Substitutions in a minibinder against a Caudoviricetes DRBM domain-containing protein

The target is a DRBM domain-containing protein from Caudoviricetes.

Target sequence: MTRNGGTMSELAWRDHETSSVAFIERDHGMVRVTVTGPDRYADCWVAEAELLDEDFRQVKFSGLLNGGSSREAAKNVAAKHALAKVADS

Starting minibinder: MSEEKVKKIKKLARKILKEKGVSDVNIAVFEVPDADGEEVPRVYIFDPDDEEIMYKIYKDIDGNWKLDIYYDGDIVEEEPVEDEELKKLLEQ

Backbone model:
Amino acid sequence: MTRNGGTMSELAWRDHETSSVAFIERDHGMVRVTVTGPDRYADCWVAEAELLDEDFRQVKFSGLLNGGSSREAAKNVAAKHALAKVADS
Amino acid sequence: MSEEKVKKIKKLARKILKEKGVSDVNIAVFEVPDADGEEVPRVYIFDPDDEEIMYKIYKDIDGNWKLDIYYDGDIVEEEPVEDEELKKLLEQ
Repeated sequence: MTRNGGTMSELAWRDHETSSVAFIERDHGMVRVTVTGPDRYADCWVAEAELLDEDFRQVKFSGLLNGGSSREAAKNVAAKHALAKVADS
Repeated sequence: MSEEKVKKIKKLARKILKEKGVSDVNIAVFEVPDADGEEVPRVYIFDPDDEEIMYKIYKDIDGNWKLDIYYDGDIVEEEPVEDEELKKLLEQ
């Protein structure tokens, strides 16, 4: 199967109390996809995609989105955005 | 960080956004580890009336505070944070 392909449901999410993280492999490095839960004054999740190099040390941000009202909605938004960016590169 | 510090950070962030003509925003403040493992504030701002636009205040790898503007998920602008009171508070 392709390293850049897959549906949003196929990402290997690791869930934490207030966040979830998944990685998308690239030829040279990875994209780290993170969803972070709402704080006291915001009722939405935040979805981020971050570009990591081969040493996992250099981080660039490549996307930031409103993740919606639930963890699962945020995962779908984040994965869709990150996979589209990987496909375009 | 204390609830009082969070309230001050949100107040100053609202001021910055108001100067840009955006007056009714939701603001979330998190602490995230930097490259050295030190917890550093990060501020996410979004307009509930224009869900395509988001803002982020964060400390970049060189130690400079930046305001990033995102449209439909993509960064479209980055500028330095100019408010010295906000930067001082974020460094505490």

All structures and binding outcomes here are computational predictions, and none has been measured.

Problem: What does p.Phe30Thr do in the binder's first strand?

Solution: It is predicted to be harmless but no help, so the parent sequence stays. Phe30 rests against the target's Thr36 and Asp39, while the smaller threonine reaches only Thr36. New contacts elsewhere, including a backbone hydrogen bond from binder Pro33 to target Arg32, may offset the loss, although Arg32 also ends up near the like-charged binder Arg42.

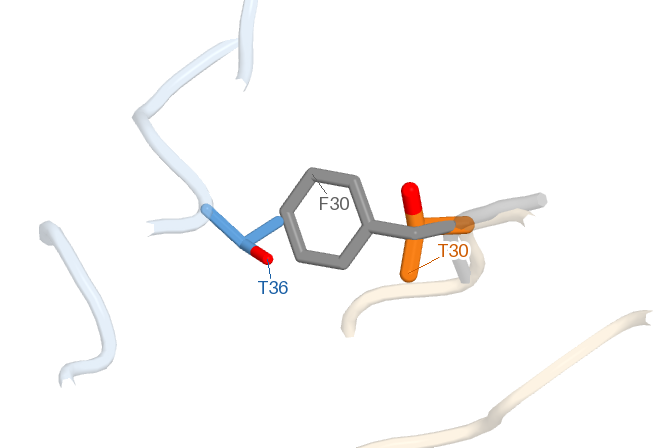
Binder p.Phe30Thr beside target Thr36, with the old binder laid onto the new pose, the old side chain gray, the new one orange and the target residue blue. Only one of the repeated predictions is pictured each time, with dashes for its possible hydrogen bonds; some don't hold up in repeat predictions, and the text doesn't count them.

Problem: How does p.Tyr44Phe fare in the binder's second strand?

Solution: The modelled interaction gets stronger, and this variant becomes the parent sequence. Both rings lie against target Val46, Glu48 and Leu64, but phenylalanine lacks the hydroxyl that hydrogen bonds to Glu48. Burying a hydroxyl beside valine and leucine may cost more than that bond repays. Elsewhere, binder Phe30 gains contact with target Gly37, while binder Glu3 stops packing against target Arg40.

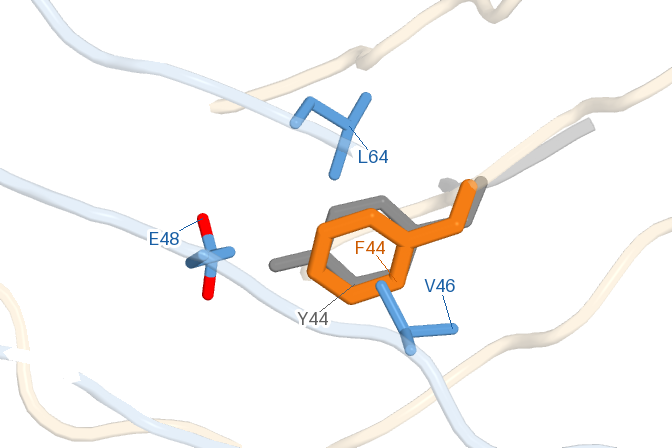
Binder p.Tyr44Phe with target Val46, Glu48 and Leu64.

Problem: What happens with p.Met54Tyr in the binder's third strand?

Solution: This variant scores below the parent sequence and is dropped. The flexible methionine lies along target Leu64, Leu65 and Asn66. Tyrosine yields no reliable model of the complex, so its contacts are unknown, but a broad, rigid ring may fit that stretch less easily.

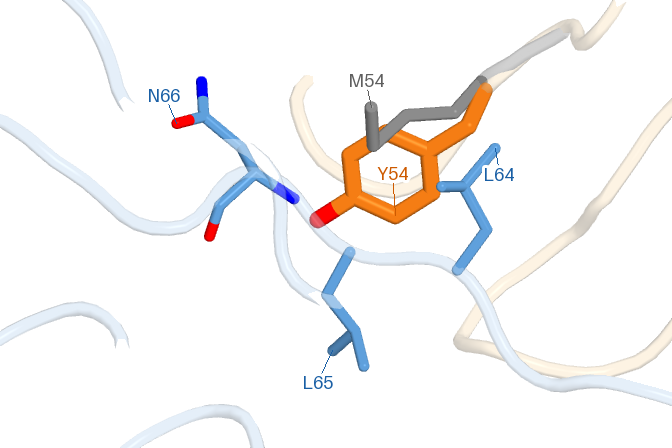
Binder p.Met54Tyr laid onto the earlier design's pose, with target Leu64, Leu65 and Asn66.

Problem: What is the effect of p.Lys56Leu, also in the third strand?

Solution: It is predicted to be very harmful and is not kept. Binder Lys56 forms a salt bridge with target Glu48, which uncharged leucine cannot do, and the variant's placement on the target becomes uncertain. Glu48 probably needs a positive partner here.

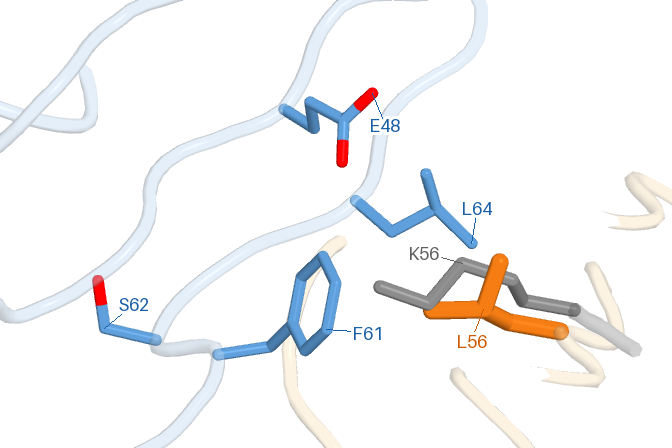
Binder p.Lys56Leu with target Glu48, Phe61, Ser62 and Leu64.

Problem: How does the binder respond to p.Gly73Thr, in the loop between its fourth and fifth strands?

Solution: The modelled interaction gets weaker, so glycine stays. The Gly73 backbone hydrogen bonds to the backbone of target Leu64 and to target His81. Threonine trades these for a backbone bond to target Gly63. Glycine can adopt conformations that are difficult for a branched residue, which may be what aligns this loop with the target strand.

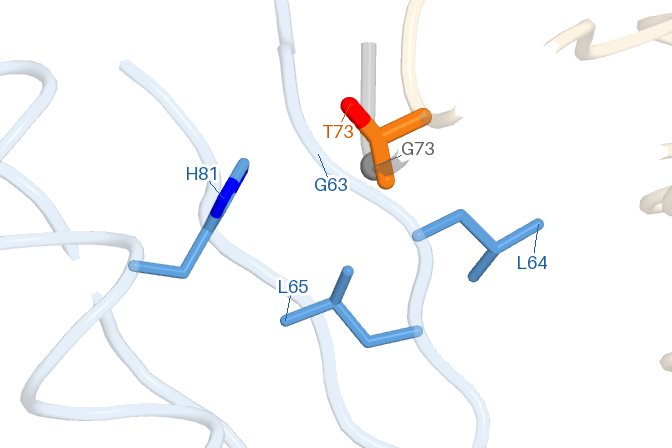
Binder p.Gly73Thr with target Gly63, Leu64, Leu65 and His81.

Problem: What does p.Phe46Met change in the binder's second strand?

Solution: The variant scores about level with the parent sequence, which is retained. Phenylalanine and methionine both contact target Cys44, suggesting that a sizeable nonpolar side chain serves here with or without a ring. Meanwhile, binder Phe30 exchanges its contact with target Gly37 for one with Val46.

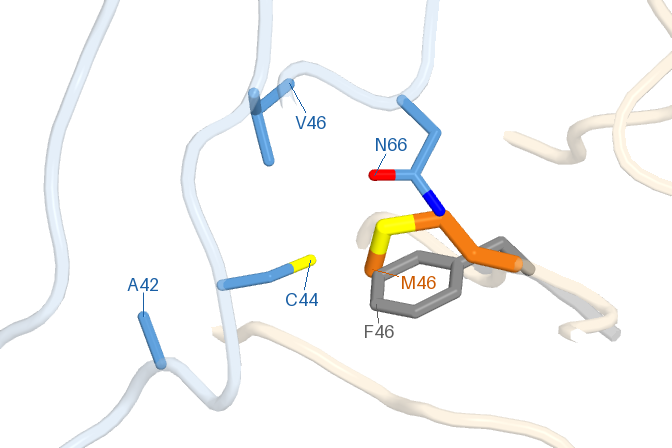
Binder p.Phe46Met with target Ala42, Cys44, Val46 and Asn66.

Problem: How does p.Ile75Trp play out in the binder's fifth strand?

Solution: It is predicted to be harmful and is set aside. Ile75 only grazes target Phe61, which might look like room for a larger side chain. With tryptophan, however, the binder has no dependable placement. The bulky ring may crowd the interface or disturb the adjoining loop.

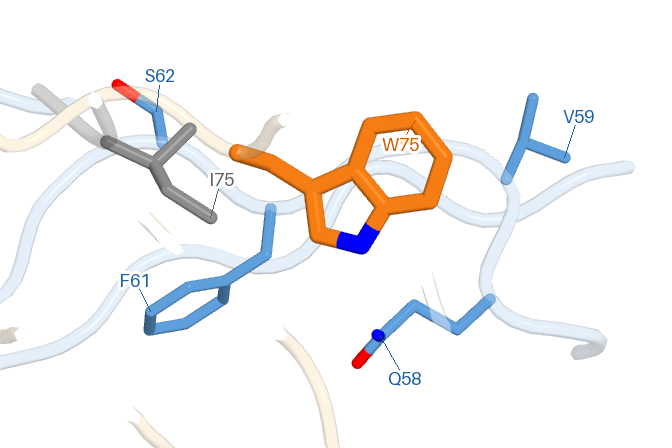
Binder p.Ile75Trp with target Gln58, Val59, Phe61 and Ser62.

Problem: What follows from p.Arg42Ser in the binder's second strand?

Solution: The variant scores below the parent sequence, so arginine remains. Arg42 makes salt bridges with target Glu48 and Glu50, whereas the short, neutral serine has no consistent contact with the target. Reach and positive charge both appear useful opposite this acidic patch.

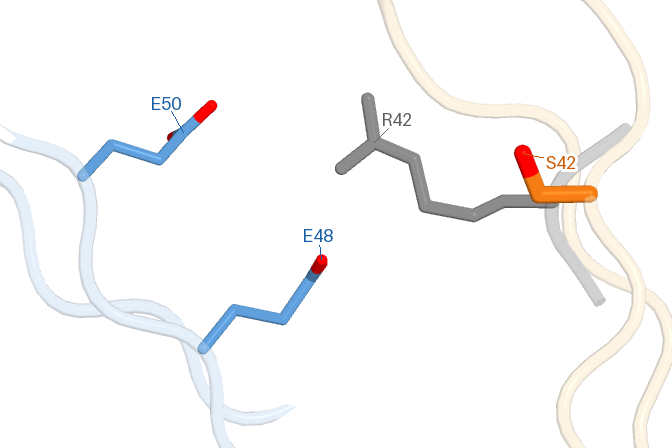
Binder p.Arg42Ser with target Glu48 and Glu50.

Problem: What about p.Asn26Phe in the binder's first strand?

Solution: The modelled interaction is essentially unchanged, and the substitution is not carried forward. Asn26 has no regular partner on the target. Phenylalanine reaches target Ala42 and Cys44, and binder Phe30 picks up target Val46. The contacts do not explain why this extra nonpolar packing brings no gain.

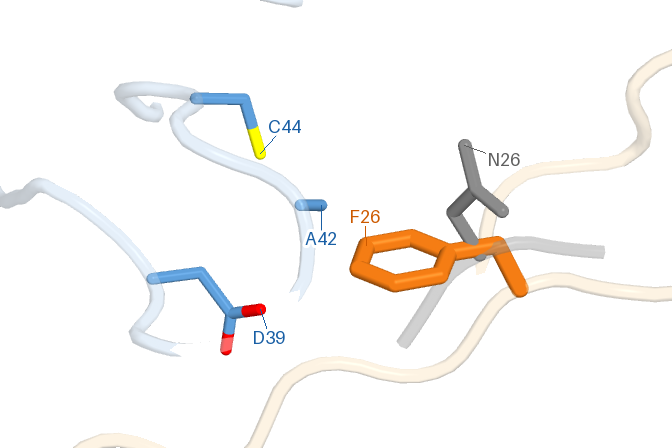
Binder p.Asn26Phe with target Asp39, Ala42 and Cys44.

Problem: Back in the binder's loop, what does p.Gly73Glu do?

Solution: It is predicted to be harmful, and the parent sequence stands. Glutamate touches target Gly63 and forms a salt bridge with target Lys85, but glycine's backbone bonds to Leu64 and His81 disappear. The binder also shifts, losing the bridge between its Lys56 and target Glu48. As with threonine, adding a side chain seems to spoil the loop's backbone pairing.

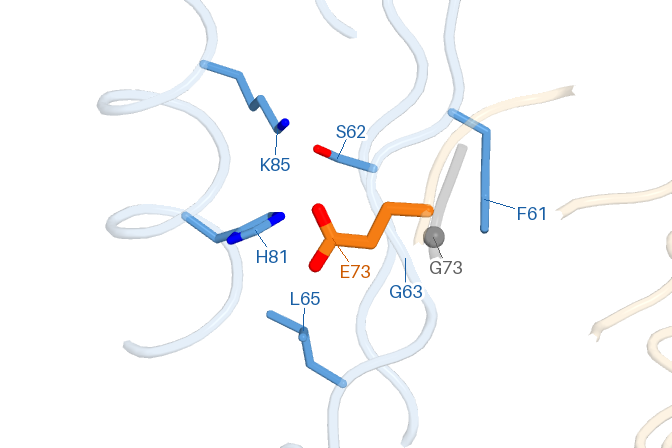
Binder p.Gly73Glu near target Gly63, His81 and Lys85, with the old binder laid onto the new pose.

Problem: How does p.Asp74Phe fare at the start of the binder's fifth strand?

Solution: This variant scores below the parent sequence and is discarded. Asp74 pairs with the positive charge of target Lys85. Phenylalanine cannot replace that salt bridge, and its complex is too uncertain to interpret. The position likely suits an acidic side chain.

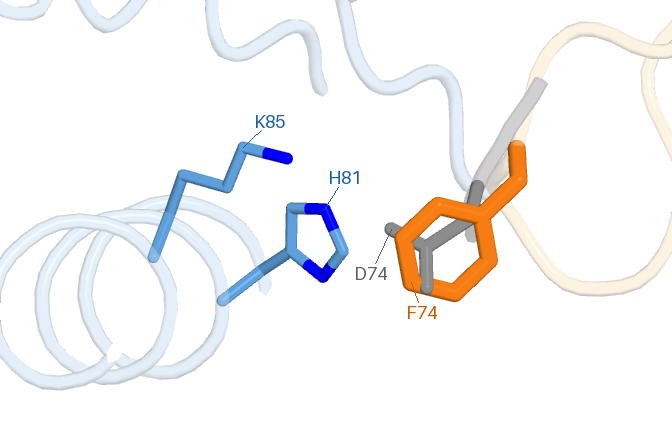
Binder p.Asp74Phe with target His81 and Lys85.

Problem: One residue further along, what is the effect of p.Ile75Pro?

Solution: The modelled interaction gets much stronger, making this the new parent sequence, with Phe44 retained. Where isoleucine brushes target Phe61, proline sits against target Ser62. Elsewhere, binder Val29 gains a backbone hydrogen bond to target Asp39, and binder Phe30 reaches target Val46. Unlike tryptophan, proline is compact and restricts the backbone, so it may hold the nearby loop in a useful shape.

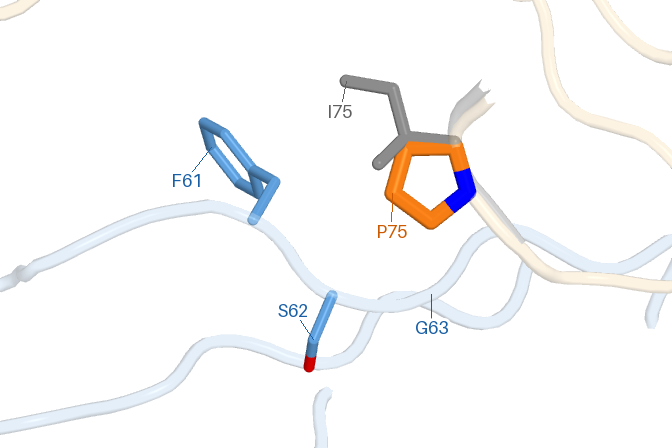
Binder p.Ile75Pro with target Phe61, Ser62 and Gly63.

Problem: What happens with p.Tyr70Phe in the binder's fourth strand?

Solution: The variant scores far below the parent sequence, so tyrosine stays. Both rings lie against target Gly63 and Leu64, leaving the drop unexplained by the contacts. Removing a hydroxyl is predicted to be helpful at binder position 44, but that lesson does not transfer here.

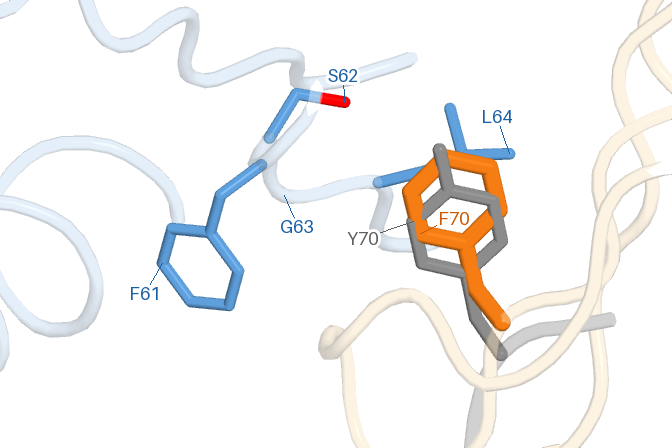
Binder p.Tyr70Phe with target Phe61, Ser62, Gly63 and Leu64.

Problem: How does the binder take p.Ala28Met in its first strand?

Solution: The substitution is predicted to be very harmful and is dropped. Alanine contacts target Asp39, and methionine extends to target Cys44 and Val46 as well. However, binder Val29 loses its backbone bond to Asp39, and binder Arg42 loses contact with target Phe61. The longer side chain may act as a wedge between the surfaces.

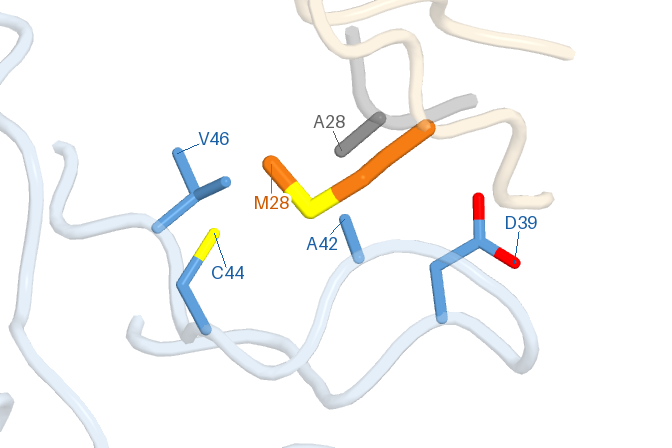
Binder p.Ala28Met with target Asp39, Ala42, Cys44 and Val46.

Problem: What does the third-strand substitution p.Lys56Leu do now that the binder carries Pro75?

Solution: Again the modelled interaction gets much weaker, and lysine is kept. Leucine preserves lysine's contact with target Phe61 but loses the salt bridge to Glu48. Binder Lys10, Ala28 and Val29 also lose interactions with target Asp39. Large setbacks in both backgrounds suggest that nonpolar packing cannot stand in for this charge.

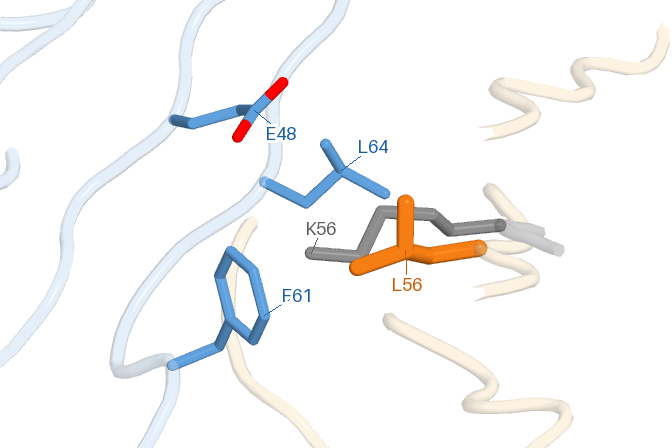
Binder p.Lys56Leu with target Glu48, Phe61 and Leu64.

Problem: What comes of p.Asp72Pro, in the binder's loop just before Gly73?

Solution: It scores far below the parent sequence and is not adopted. Asp72 makes only glancing contact with target His81, yet with proline no trustworthy arrangement of the complex emerges. Proline limits backbone angles and removes an amide hydrogen, so it may distort the turn that presents Gly73.

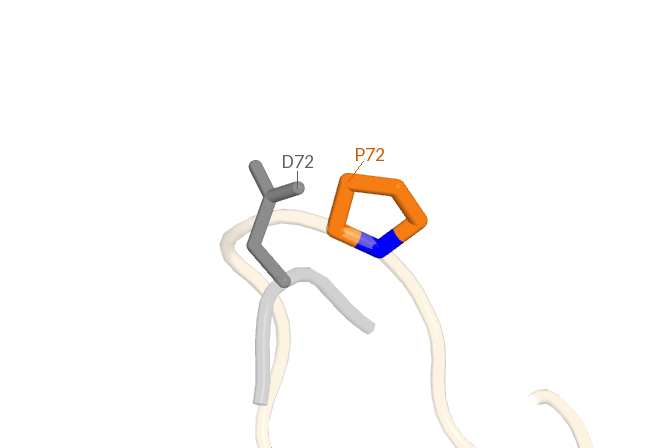
Binder p.Asp72Pro, with the variant laid onto the earlier design's pose.

The best design overall carries p.Tyr44Phe and p.Ile75Pro. It scores far above the starting minibinder, and its interface is predicted with confidence.

Final sequence: MSEEKVKKIKKLARKILKEKGVSDVNIAVFEVPDADGEEVPRVFIFDPDDEEIMYKIYKDIDGNWKLDIYYDGDPVEEEPVEDEELKKLLEQ

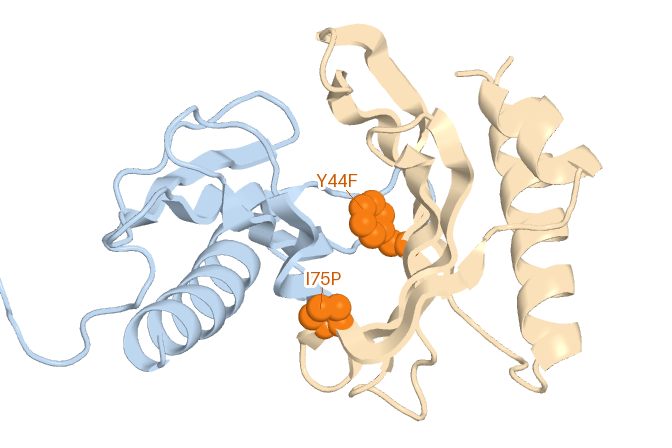
The whole final complex, with the target pale blue, the binder pale orange and the side chains that differ from the start as orange spheres.

Against this target, the predictions favor a nonpolar binder sheet with well-placed charges. Binder Phe44 covers target Val46 and Leu64, flexible Met54 follows target Leu64 through Asn66, and Tyr70, with its hydroxyl intact, meets target Gly63 and Leu64. Long, positive side chains at binder positions 42 and 56 complement target Glu48, while an acidic residue at 74 complements target Lys85.

They also favor close backbone contact, with glycine at binder position 73 to pair with target Leu64, proline at 75 against target Ser62, and a small residue at 28 beside target Asp39. Binder positions 26, 30 and 46 tolerate the substitutions tried without benefiting. The changes to avoid are removing the charges at 42, 56 or 74, giving position 73 a side chain, placing proline at 72, and adding bulk at 28, 54 or 75.